The binder in this study was a nanobody, and it covered a mixed patch on its target, a DUF1697 domain-containing protein from Robiginitomaculum sp. One side of the patch was a helix with polar and acidic residues, another was a strand edge rich in phenylalanine, and loops lay beside them. Structures and effects alike came from a structure prediction model that judged the interface, and no experiment has confirmed any of them.

Target sequence: MKTWILLLRGINVGGNNIIKMADLRDILTDAGYANVRTYIQSGNIAFESRKTNASKICQHVQDCIEKSHGFAPKALVMDVESVTDILANNPFPDAEDTPTLLHVCFLGQVPVDPNVEALNALCRDTEFFKITDTAVYLHLPEGIGKSKLAIQLEKHVGVPITARNWRSANKVLDLARLN

Starting nanobody sequence: QVQLQESGGGLVQAGGSLRLSCAASGNIDRFYRMGWYRQAPGKERELVASIFSSGSTDYADSVKGRFTISRDNAKNTVYLQMNSLKPEDTAVYYCAAADPSKGYYYGRGPKAFDYWGQGTQVTVSS

Structure prediction before any mutation:
């Protein structure tokens, strides 16, 4: 049995792609995933499974949601160790005291030639980012809402991203570890 | 272990030109980004120009069209050609380099860079 973290994109936003967390837990339980736990309504999930292939788990979950609710949200599945390492490697430790201004952008694939020059040109003078093979870290002291860097991040990184602020990322890791 | 040494500063009349040089103690190919910052009295250090190892450049709006950053890998040197100088360009100019062994950091603030030179004074008189 292995503990998995599942992050969904674009659910329960602006009246779109509505799914109740109780229904999501039931869908995943019925699909054979054990001890399904959620944090808030934005699609932060932990569960156990004997399955070892993250891509197959991801596709299976998307299929189950589509069958039940008529849409297939983008999804990212990671093991606990990967998320632990990503959070431990945060390059902006002073920003942890303002955890809603620090974002971890989990990468679905290793980026191939990300356009870092374009991203850098989009930064406000207060904004910083770091790209690794598994994550992009964003420090956005003026908030994410009007950050051109954050808005255009996925376009220039060139692979699917799933962003969470530092508070939410740590909460889902805590949820996974309370096994 | 990395040393950056600026040269080429001095006093110049408005409308004049200066060329700043930044010599590195090692091979500048190791750095993914090098740049120039300036700090006027009573002001924060600000980005003037940077150049990525790819050759791509980034300029502050206040210097676009007047300043050009370039690099010469054979000489391990980065240059800042400053034309049409104005009194508001008066500042201490600092060379900076970003080393991938320290991690890949991006942004326009000084935290994006790992190594700094001592600075060279540029004074533009009216």
């Amino acid at each position: 049995m292995k503990t998995w973290i599942l992050l969904l994109r674009g659910i329960n936003v602006g009246g779109n792609n509505i799914i109740k967390m109780a229904d999501l837990r039931d869908i995943l339980t019925d699909a054979g995933y054990a001890n399904v736990r959620t944090y808030i309504q934005s699609g932060n999930i932990a569960f156990e499974s004997r399955k070892t292939n993250a891509s197959k788990i991801c596709q299976h979950v998307q299929d189950c949601i589509e069958k039940s609710h008529g849409f297939a949200p983008k999804a990212l599945v990671m093991d606990v160790e990967s998320v632990t390492d990503i959070l431990a490697n945060n390059p902006f430790p002073d920003a942890e005291d303002t955890p809603t201004l620090l974002h971890v952008c989990f990468l679905g694939q290793v980026p191939v030639d990300p356009n870092v020059e374009a991203l850098n040109a989009l930064c406000r003078d207060t904004e910083f980012f770091k790209i690794t093979d598994t994550a992009v870290y964003l420090h956005l002291p003026e908030g994410i809402g009007k950050s051109k860097l954050a808005i255009q991040l996925e376009k220039h990184v060139g692979v699917p991203i799933t962003a969470r602020n530092w508070r939410s990322a740590n909460k889902v890791l805590d949820l996974a570890r309370l096994n | 272990q990395v040393q950056l040494q600026e040269s080429g500063g001095g006093l110049v009349q408005a409308g004049g030109s200066l060329r700043l040089s930044c010599a590195a103690s090692g091979n500048i190919d190791r750095f993914y980004r090098m740049g120039w910052y300036r700090q006027a009295p009573g002001k924060e250090r600000e980005l003037v120009a940077s150049i990525f190892s790819s050759g791509s450049t980034d300029y502050a709006d206040s210097v676009k069209g007047r300043f050009t950053i370039s690099r010469d890998n054979a000489k391990n040197t980065v240059y800042l050609q400053m034309n049409s100088l104005k009194p508001e360009d008066t500042a201490v100019y600092y060379c900076a380099a970003a080393d991938p062994s320290k991690g890949y950091y991006y942004g326009r603030g000084p935290k994006a860079f790992d190594y700094w030179g001592q600075g060279t004074q540029v004074t533009v008189s009216s």

Residues are numbered sequentially along each chain as shown, not by an antibody scheme. On the target, Val116, Glu117 and Asn120 lay on the helix, Phe128 to Ile131 formed the strand, and Phe92, Cys123, Asp125 and Glu127 sat in loops. The nanobody's third loop, CDR3, did most of the work. Its Tyr105 lay against target Pro91, Phe92 and Lys130, while Tyr106 packed on Val116 and Phe129 and paired backbone to backbone with Phe129. The backbone of Gly107 hydrogen-bonded to Asn120, Arg108 formed a salt bridge with Asp125, and Lys111 rested on Phe128. From CDR2, Phe52 covered Glu117 and Asn120, Ser54 hydrogen-bonded to Glu117, and Ser56 packed on it. CDR1 gave one contact, a hydrogen bond from Arg33 to Asn120. This design was the first baseline.

### Trial 1: R33I + K111E

The mutant R33I + K111E ranked far worse than the baseline in the prediction. In the baseline, binder Arg33 hydrogen-bonded to target Asn120, and binder Lys111 lay along target Phe128. The model found no reliable way to dock the mutant, so its new contacts cannot be read. One possible reason is that Glu111 lacked lysine's length and positive charge. The two swaps came together, so neither can be blamed alone, and the baseline stayed as it was.

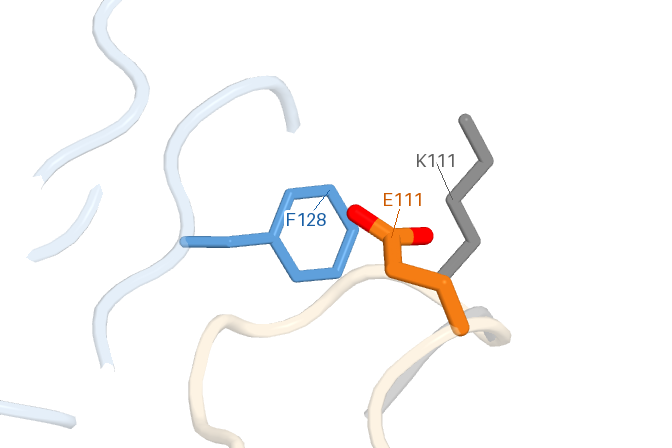
K111E beside target Phe128, with the variant laid onto the earlier design's pose; the old side chain is gray, the new one orange and the target residue blue. Throughout, dashed lines are the polar contacts of just the one model drawn; the text follows the consensus of the predictions, so the two can differ.

### Trial 2: Y105R + A112F

Y105R + A112F was computed to be strongly unfavorable. Tyr105 had packed on target Pro91, Phe92 and Lys130, and Ala112, also in CDR3, only grazed Phe128. With both swaps in place, the predicted docking was no longer trustworthy. Arginine probably suited position 105 poorly because it put a positive charge near Lys130 and the nonpolar Phe92. The share owed to A112F is unknown. The baseline was kept.

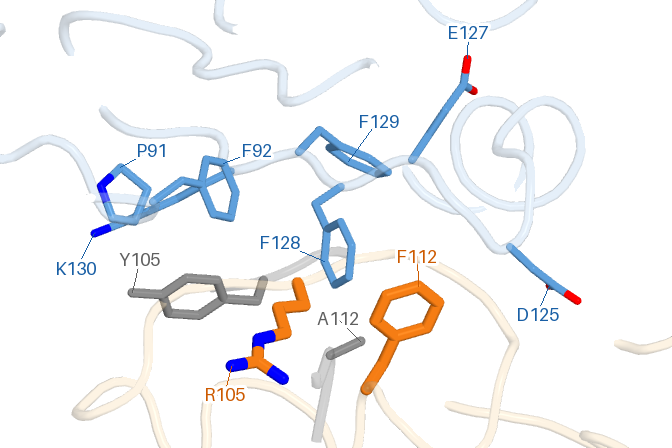
Y105R and A112F near target Pro91, Phe92, Asp125, Glu127, Phe128, Phe129 and Lys130.

### Trial 3: Y104L + Y106L

The double mutant Y104L + Y106L was expected to hurt, by a plain margin. Tyr104 made only light contact with target Phe129, Lys130 and Ile131. Its neighbor Tyr106 was more deeply engaged, packing on Val116 and Phe129 and sharing a backbone pairing with Phe129. The model could not place the mutant with any certainty. Leucine is smaller than tyrosine and has no hydroxyl group, so it may have filled this site less well. The baseline did not change.

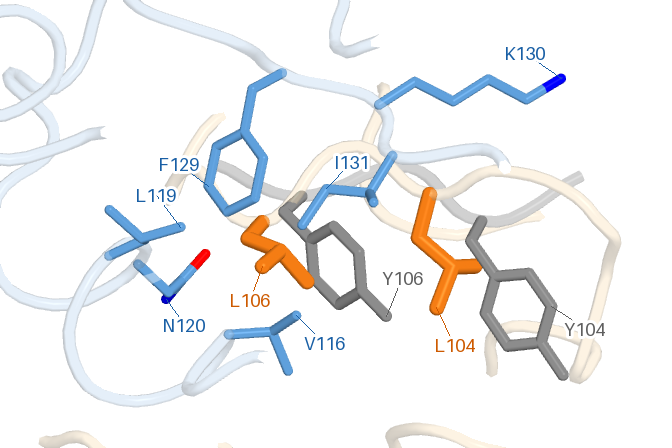
Y106L and Y104L near target Val116, Leu119, Asn120, Phe129, Lys130 and Ile131, with the variant laid onto the earlier design's pose.

### Trial 4: S56Y + R108S

S56Y + R108S ranked far worse by prediction. On the baseline, the small Ser56 of CDR2 packed on target Glu117, and Arg108 of CDR3 held a salt bridge with Asp125. The mutant's pose was too uncertain to show what replaced them. Serine carries no charge, so it could not have kept that salt bridge, which probably contributed to the loss. Whether the bulkier Tyr56 also did harm was not isolated. The baseline carried on unchanged.

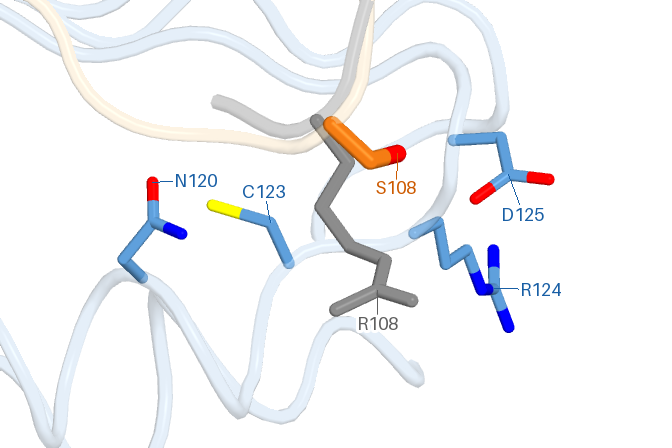
R108S near target Asn120, Cys123, Arg124 and Asp125, with the variant laid onto the earlier design's pose.

### Trial 5: G103K + G107S

For G103K + G107S, the computed effect was unfavorable, though not among the largest. Both glycines sat in CDR3. Gly103 just reached target Lys130, while the backbone of Gly107 hydrogen-bonded to Asn120. No dependable pose emerged for the mutant. Serine still has a backbone that could form such a bond, but its added side chain may have left less room for the loop to hold its shape. Lys103 may have mattered too, and the pair cannot be separated. The baseline stood.

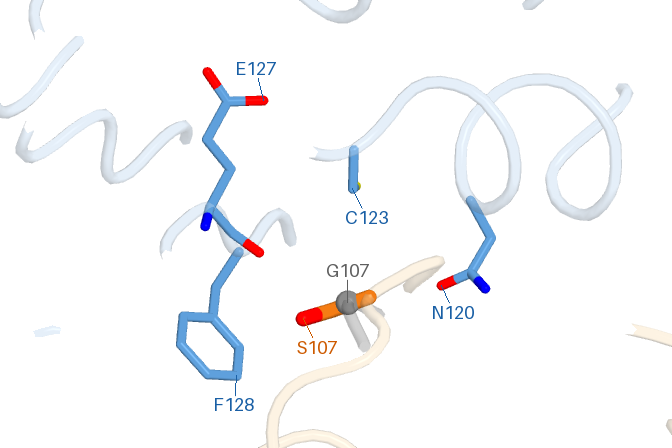
G107S near target Asn120, Cys123, Glu127 and Phe128, with the variant laid onto the earlier design's pose.

### Trial 6: F52I + Y106F

The mutant F52I + Y106F was expected to hurt badly. Phe52 of CDR2 had covered target Glu117 and Asn120, while Tyr106 sat against Val116 and Phe129. Neither new side chain could be followed, because the model was unsure how the mutant docked. Y106F keeps the aromatic ring and removes only the hydroxyl, whereas F52I gives up a ring altogether. Losing that flat surface at position 52 is a plausible cause, but the test did not separate the swaps. The baseline remained in place.

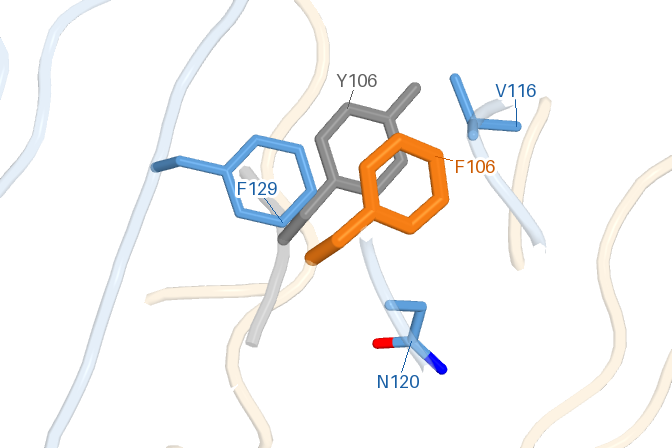
Y106F near target Val116, Asn120 and Phe129.

### Trial 7: Y104K + R108L

Y104K + R108L ranked worse than the baseline in the model's judgment. Tyr104 had lightly touched target Phe129, Lys130 and Ile131, and Arg108 had bridged to Asp125. Once again the binding pose was unclear. Leucine is nonpolar and uncharged, so it could not have replaced arginine's attraction to the acidic Asp125, and that probably counted against it. Lys104 may have added to the damage. Neither swap was carried forward.

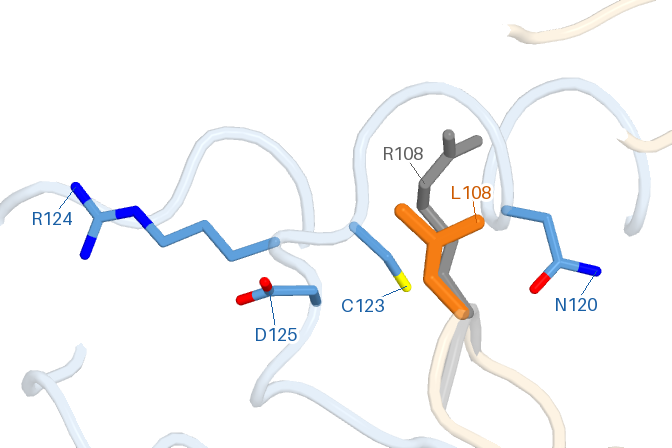
R108L near target Asn120, Cys123, Arg124 and Asp125.

### Trial 8: Y104D + K111V

Y104D + K111V was computed to be strongly unfavorable. It replaced the tyrosine that brushed target Phe129, Lys130 and Ile131, and the lysine that packed on Phe128. The predicted complex lost its reliability, so the new contacts remain unknown. Valine is nonpolar, as Phe128 is, but it is much shorter than lysine and may not have covered the same surface. Asp104 also lacked tyrosine's ring, and the two effects stay entangled. The baseline was still the starting design.

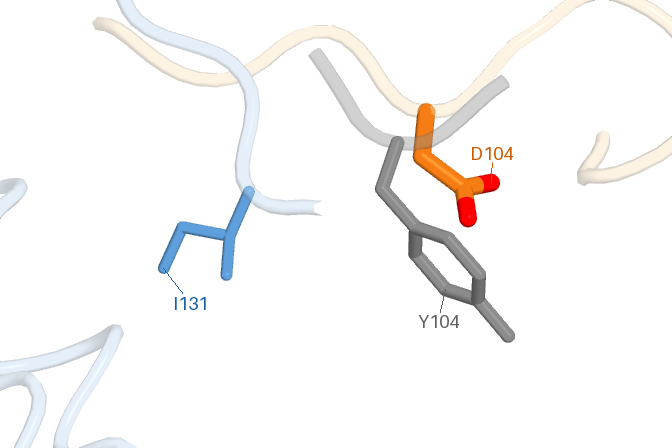
Y104D near target Ile131.

### Trial 9: R33I + Y105V

R33I + Y105V ranked far better than the baseline by prediction. Ile33 gave up the hydrogen bond to target Asn120 and kept only a glancing touch. Val105 still packed on Pro91 and Phe92, and it now met Phe128 where Tyr105 had met Lys130. A small, wholly nonpolar side chain probably suited the greasy surface around Phe92. The swaps were made together, so the gain belongs to the pair. Both were carried forward, and this mutant became the baseline.

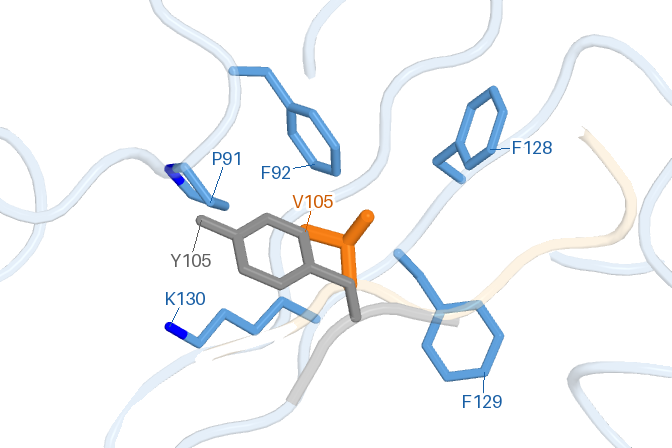
Y105V near target Pro91, Phe92, Phe128, Phe129 and Lys130.

### Trial 10: F52N + R108P

Made on the new baseline, F52N + R108P was expected to hurt badly. Phe52 packed on target Glu117 and Asn120, and Arg108 now packed on Cys123 as well as keeping its salt bridge with Asp125. The mutant gave no pose worth reading in detail. Proline has no charge with which to hold Asp125, a likely part of the trouble. Asn52 also lacked the aromatic surface of phenylalanine, so the blame cannot be divided. The baseline held.

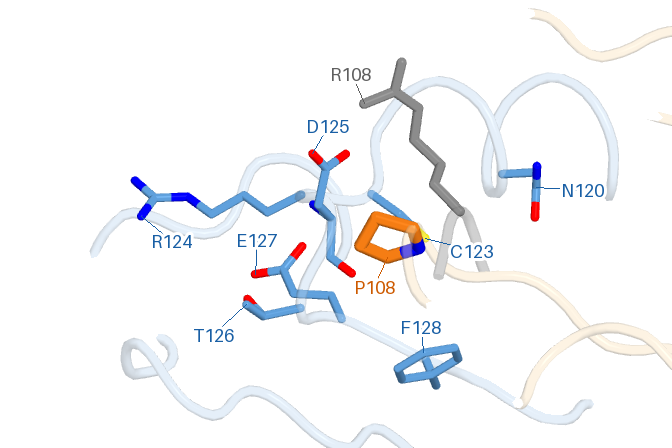
R108P near target Asn120, Cys123, Arg124, Asp125, Thr126, Glu127 and Phe128, with the variant laid onto the earlier design's pose.

### Trial 11: I33R + V105R

I33R + V105R ranked far worse in the prediction. This time the new contacts could be read. Arg33 regained its hydrogen bond to target Asn120, and binder Ser56 packed on Glu117. Arg105, however, only skimmed Phe92 and Phe129, where Val105 had packed on Pro91, Phe92 and Phe128. A charged side chain was probably a poor match for these nonpolar neighbors. The regained hydrogen bond did not make up for the change, and the baseline kept Ile33 and Val105.

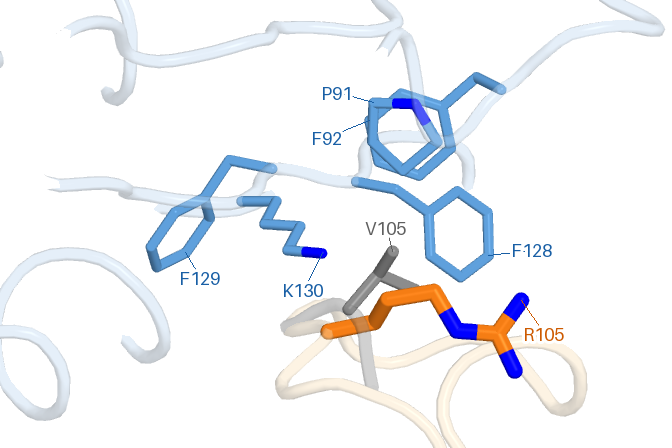
V105R near target Pro91, Phe92, Phe128, Phe129 and Lys130.

### Trial 12: S53D + P100K

S53D + P100K was computed to be favorable, a plain gain over the baseline. Residue 53 lay in CDR2 and residue 100 in CDR3, and neither had a lasting contact with the target before or after. The only recorded change was elsewhere, where Val105 lost its packing on Pro91. The contacts therefore do not explain the gain, and the swaps were not tested apart. Both were carried forward into a new baseline.

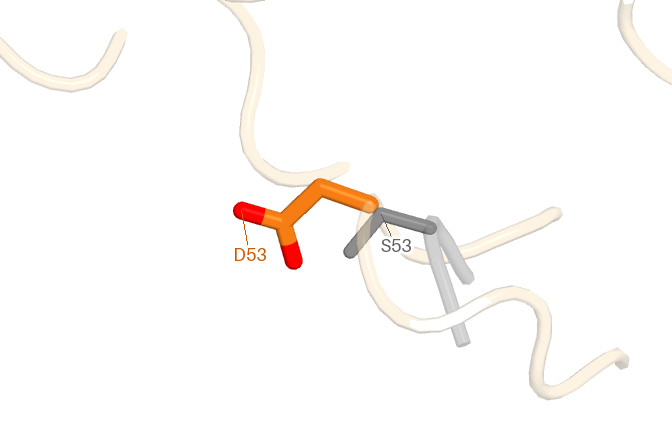
S53D, with no target residue close enough to be drawn.

### Trial 13: V105N + R108Y

The mutant V105N + R108Y was expected to hurt badly. In the updated baseline, Val105 packed on target Phe92 and Lys130, while Arg108 packed on Cys123 and bridged to Asp125. The model lost its grip on how the mutant bound. Tyrosine is large and aromatic but uncharged, so it could not have restored the salt bridge, a probable handicap. Asn105 also brought polarity to a largely nonpolar spot. The baseline stayed put.

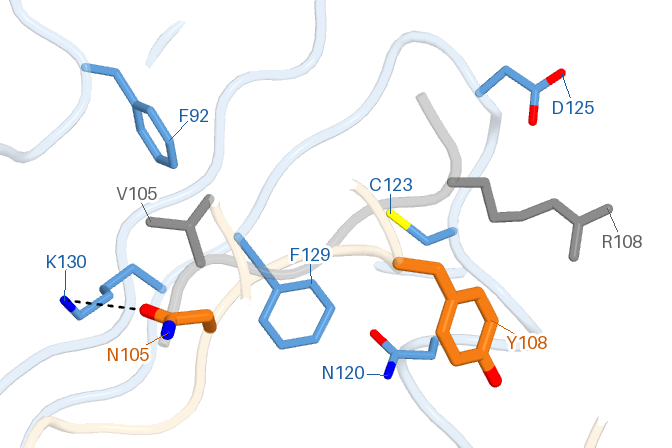
V105N and R108Y near target Phe92, Asn120, Cys123, Asp125, Phe129 and Lys130.

### Trial 14: Y104V + Y106V

Y104V + Y106V ranked far worse by prediction. Tyr104 made slight contact with target Phe129, Lys130 and Ile131, and Tyr106 packed on Val116 and Phe129 beside its backbone pairing. The mutant's docking could not be predicted dependably. Valine is far smaller than tyrosine and probably left part of this surface uncovered. Which position mattered more was not shown, and neither swap was kept.

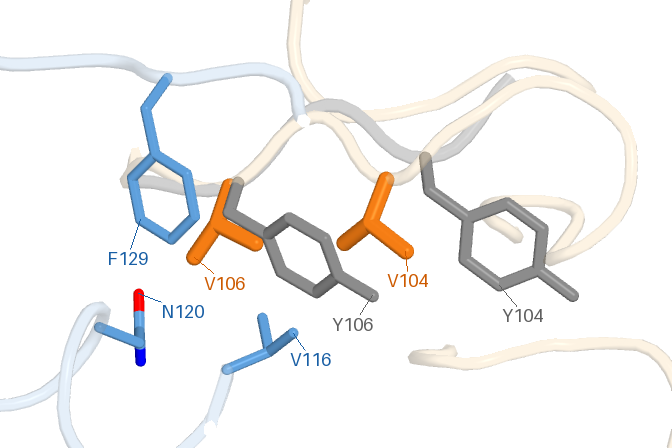
Y106V and Y104V near target Val116, Asn120 and Phe129.

### Trial 15: Y106M + G109P

Y106M + G109P was computed to be strongly unfavorable, although its contacts remained readable. Met106 still packed on target Val116 and Phe129, kept the backbone pairing and added Asn120. Tyr104 gained contacts with Pro114, Val116 and Ile131. Against that, residue 109 lost its light touch on Asp125 and Phe128, Phe52 left Asn120, Val105 left Phe92, and Ala112 left Phe128. Proline's rigidity may have shifted the loop, but this mixed balance does not fully explain so large a drop. The baseline was retained.

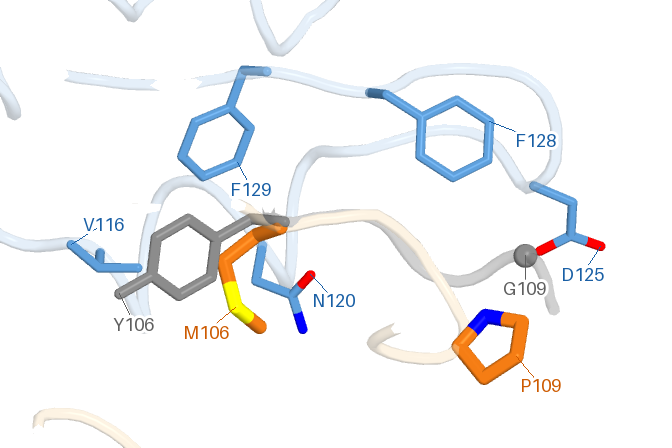
Y106M and G109P near target Val116, Asn120, Asp125, Phe128 and Phe129.

### Trial 16: S54F + G107N

S54F + G107N was expected to hurt badly. Ser54 of CDR2 hydrogen-bonded to target Glu117, and the backbone of Gly107 did the same with Asn120. The mutant had no pose that could be trusted. Phenylalanine has no polar group in its side chain to offer Glu117, which may have cost the design an anchor. Asn107 also added bulk where glycine had none, and the two were not separated. The baseline went forward unaltered.

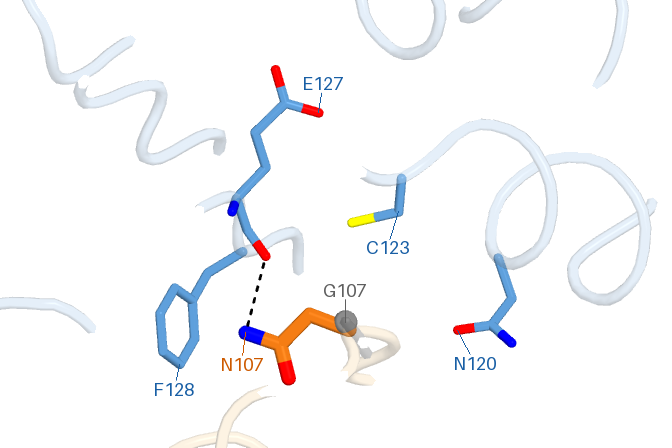
G107N near target Asn120, Cys123, Glu127 and Phe128.

### Trial 17: Y106V + G107S

Y106V + G107S ranked far worse in the prediction. It changed two adjoining CDR3 residues, Tyr106 against target Val116 and Phe129, and Gly107 with its backbone bond to Asn120. How the mutant would sit on the target was left unresolved. Valine's smaller size probably weakened the packing, though Ser107 may have contributed as well. The baseline was not replaced.

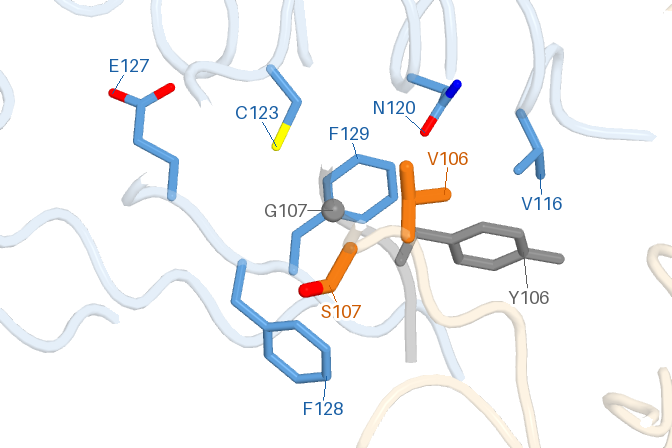
Y106V and G107S near target Val116, Asn120, Cys123, Glu127, Phe128 and Phe129.

### The final design

The overall best was the mutant from trial 12, which carried R33I, Y105V, S53D and P100K. It was computed to be far better than the starting design.

Final nanobody sequence: QVQLQESGGGLVQAGGSLRLSCAASGNIDRFYIMGWYRQAPGKERELVASIFDSGSTDYADSVKGRFTISRDNAKNTVYLQMNSLKPEDTAVYYCAAADKSKGYVYGRGPKAFDYWGQGTQVTVSS

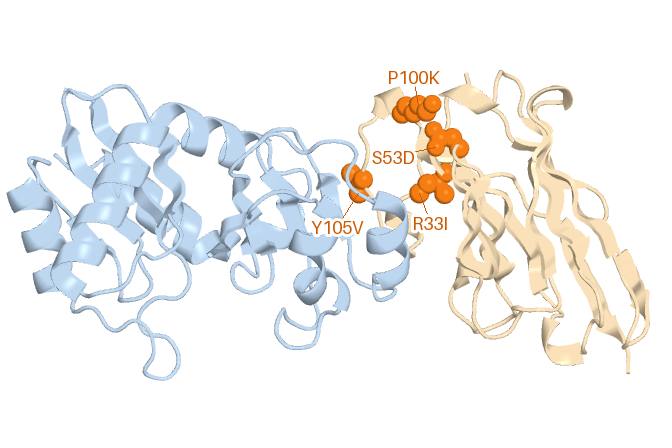
The whole final complex, with the target in pale blue, the binder in pale orange and the side chains that differ from the start as orange spheres.

### What this target wants from a binder

The predictions favor a CDR3 that keeps Arg108, Tyr106, Gly107 and Lys111. Arg108 faced target Asp125, and serine, leucine, proline and tyrosine, all unable to form a salt bridge there, appeared only in mutants that ranked worse. Tyr106 covered Val116 and Phe129, and no mutant with leucine, phenylalanine, valine or methionine there did better. Gly107 met Asn120 through its backbone, and the predictions disfavored mutants with serine or asparagine. Lys111 on Phe128 had no successful substitute in glutamate or valine. Every one of these tests changed a second residue too, so the lessons are consistent but not isolated.

Beside Phe92, the predictions favor a small nonpolar side chain such as Val105 over arginine or asparagine. Position 33 did not need its hydrogen bond to Asn120, since the best design had isoleucine there. In CDR2, they favor an aromatic Phe52 over Glu117 and Asn120, with small, polar Ser54 and Ser56 near Glu117. Tyr104 is also best left alone, as four different replacements all came in losing pairs. Asp53 and Lys100 are worth keeping together, though their benefit is unexplained.

What to avoid, on this evidence, is removing the charge facing Asp125, placing charged or polar groups against Phe92, and adding bulk or stiffness to the glycines of CDR3.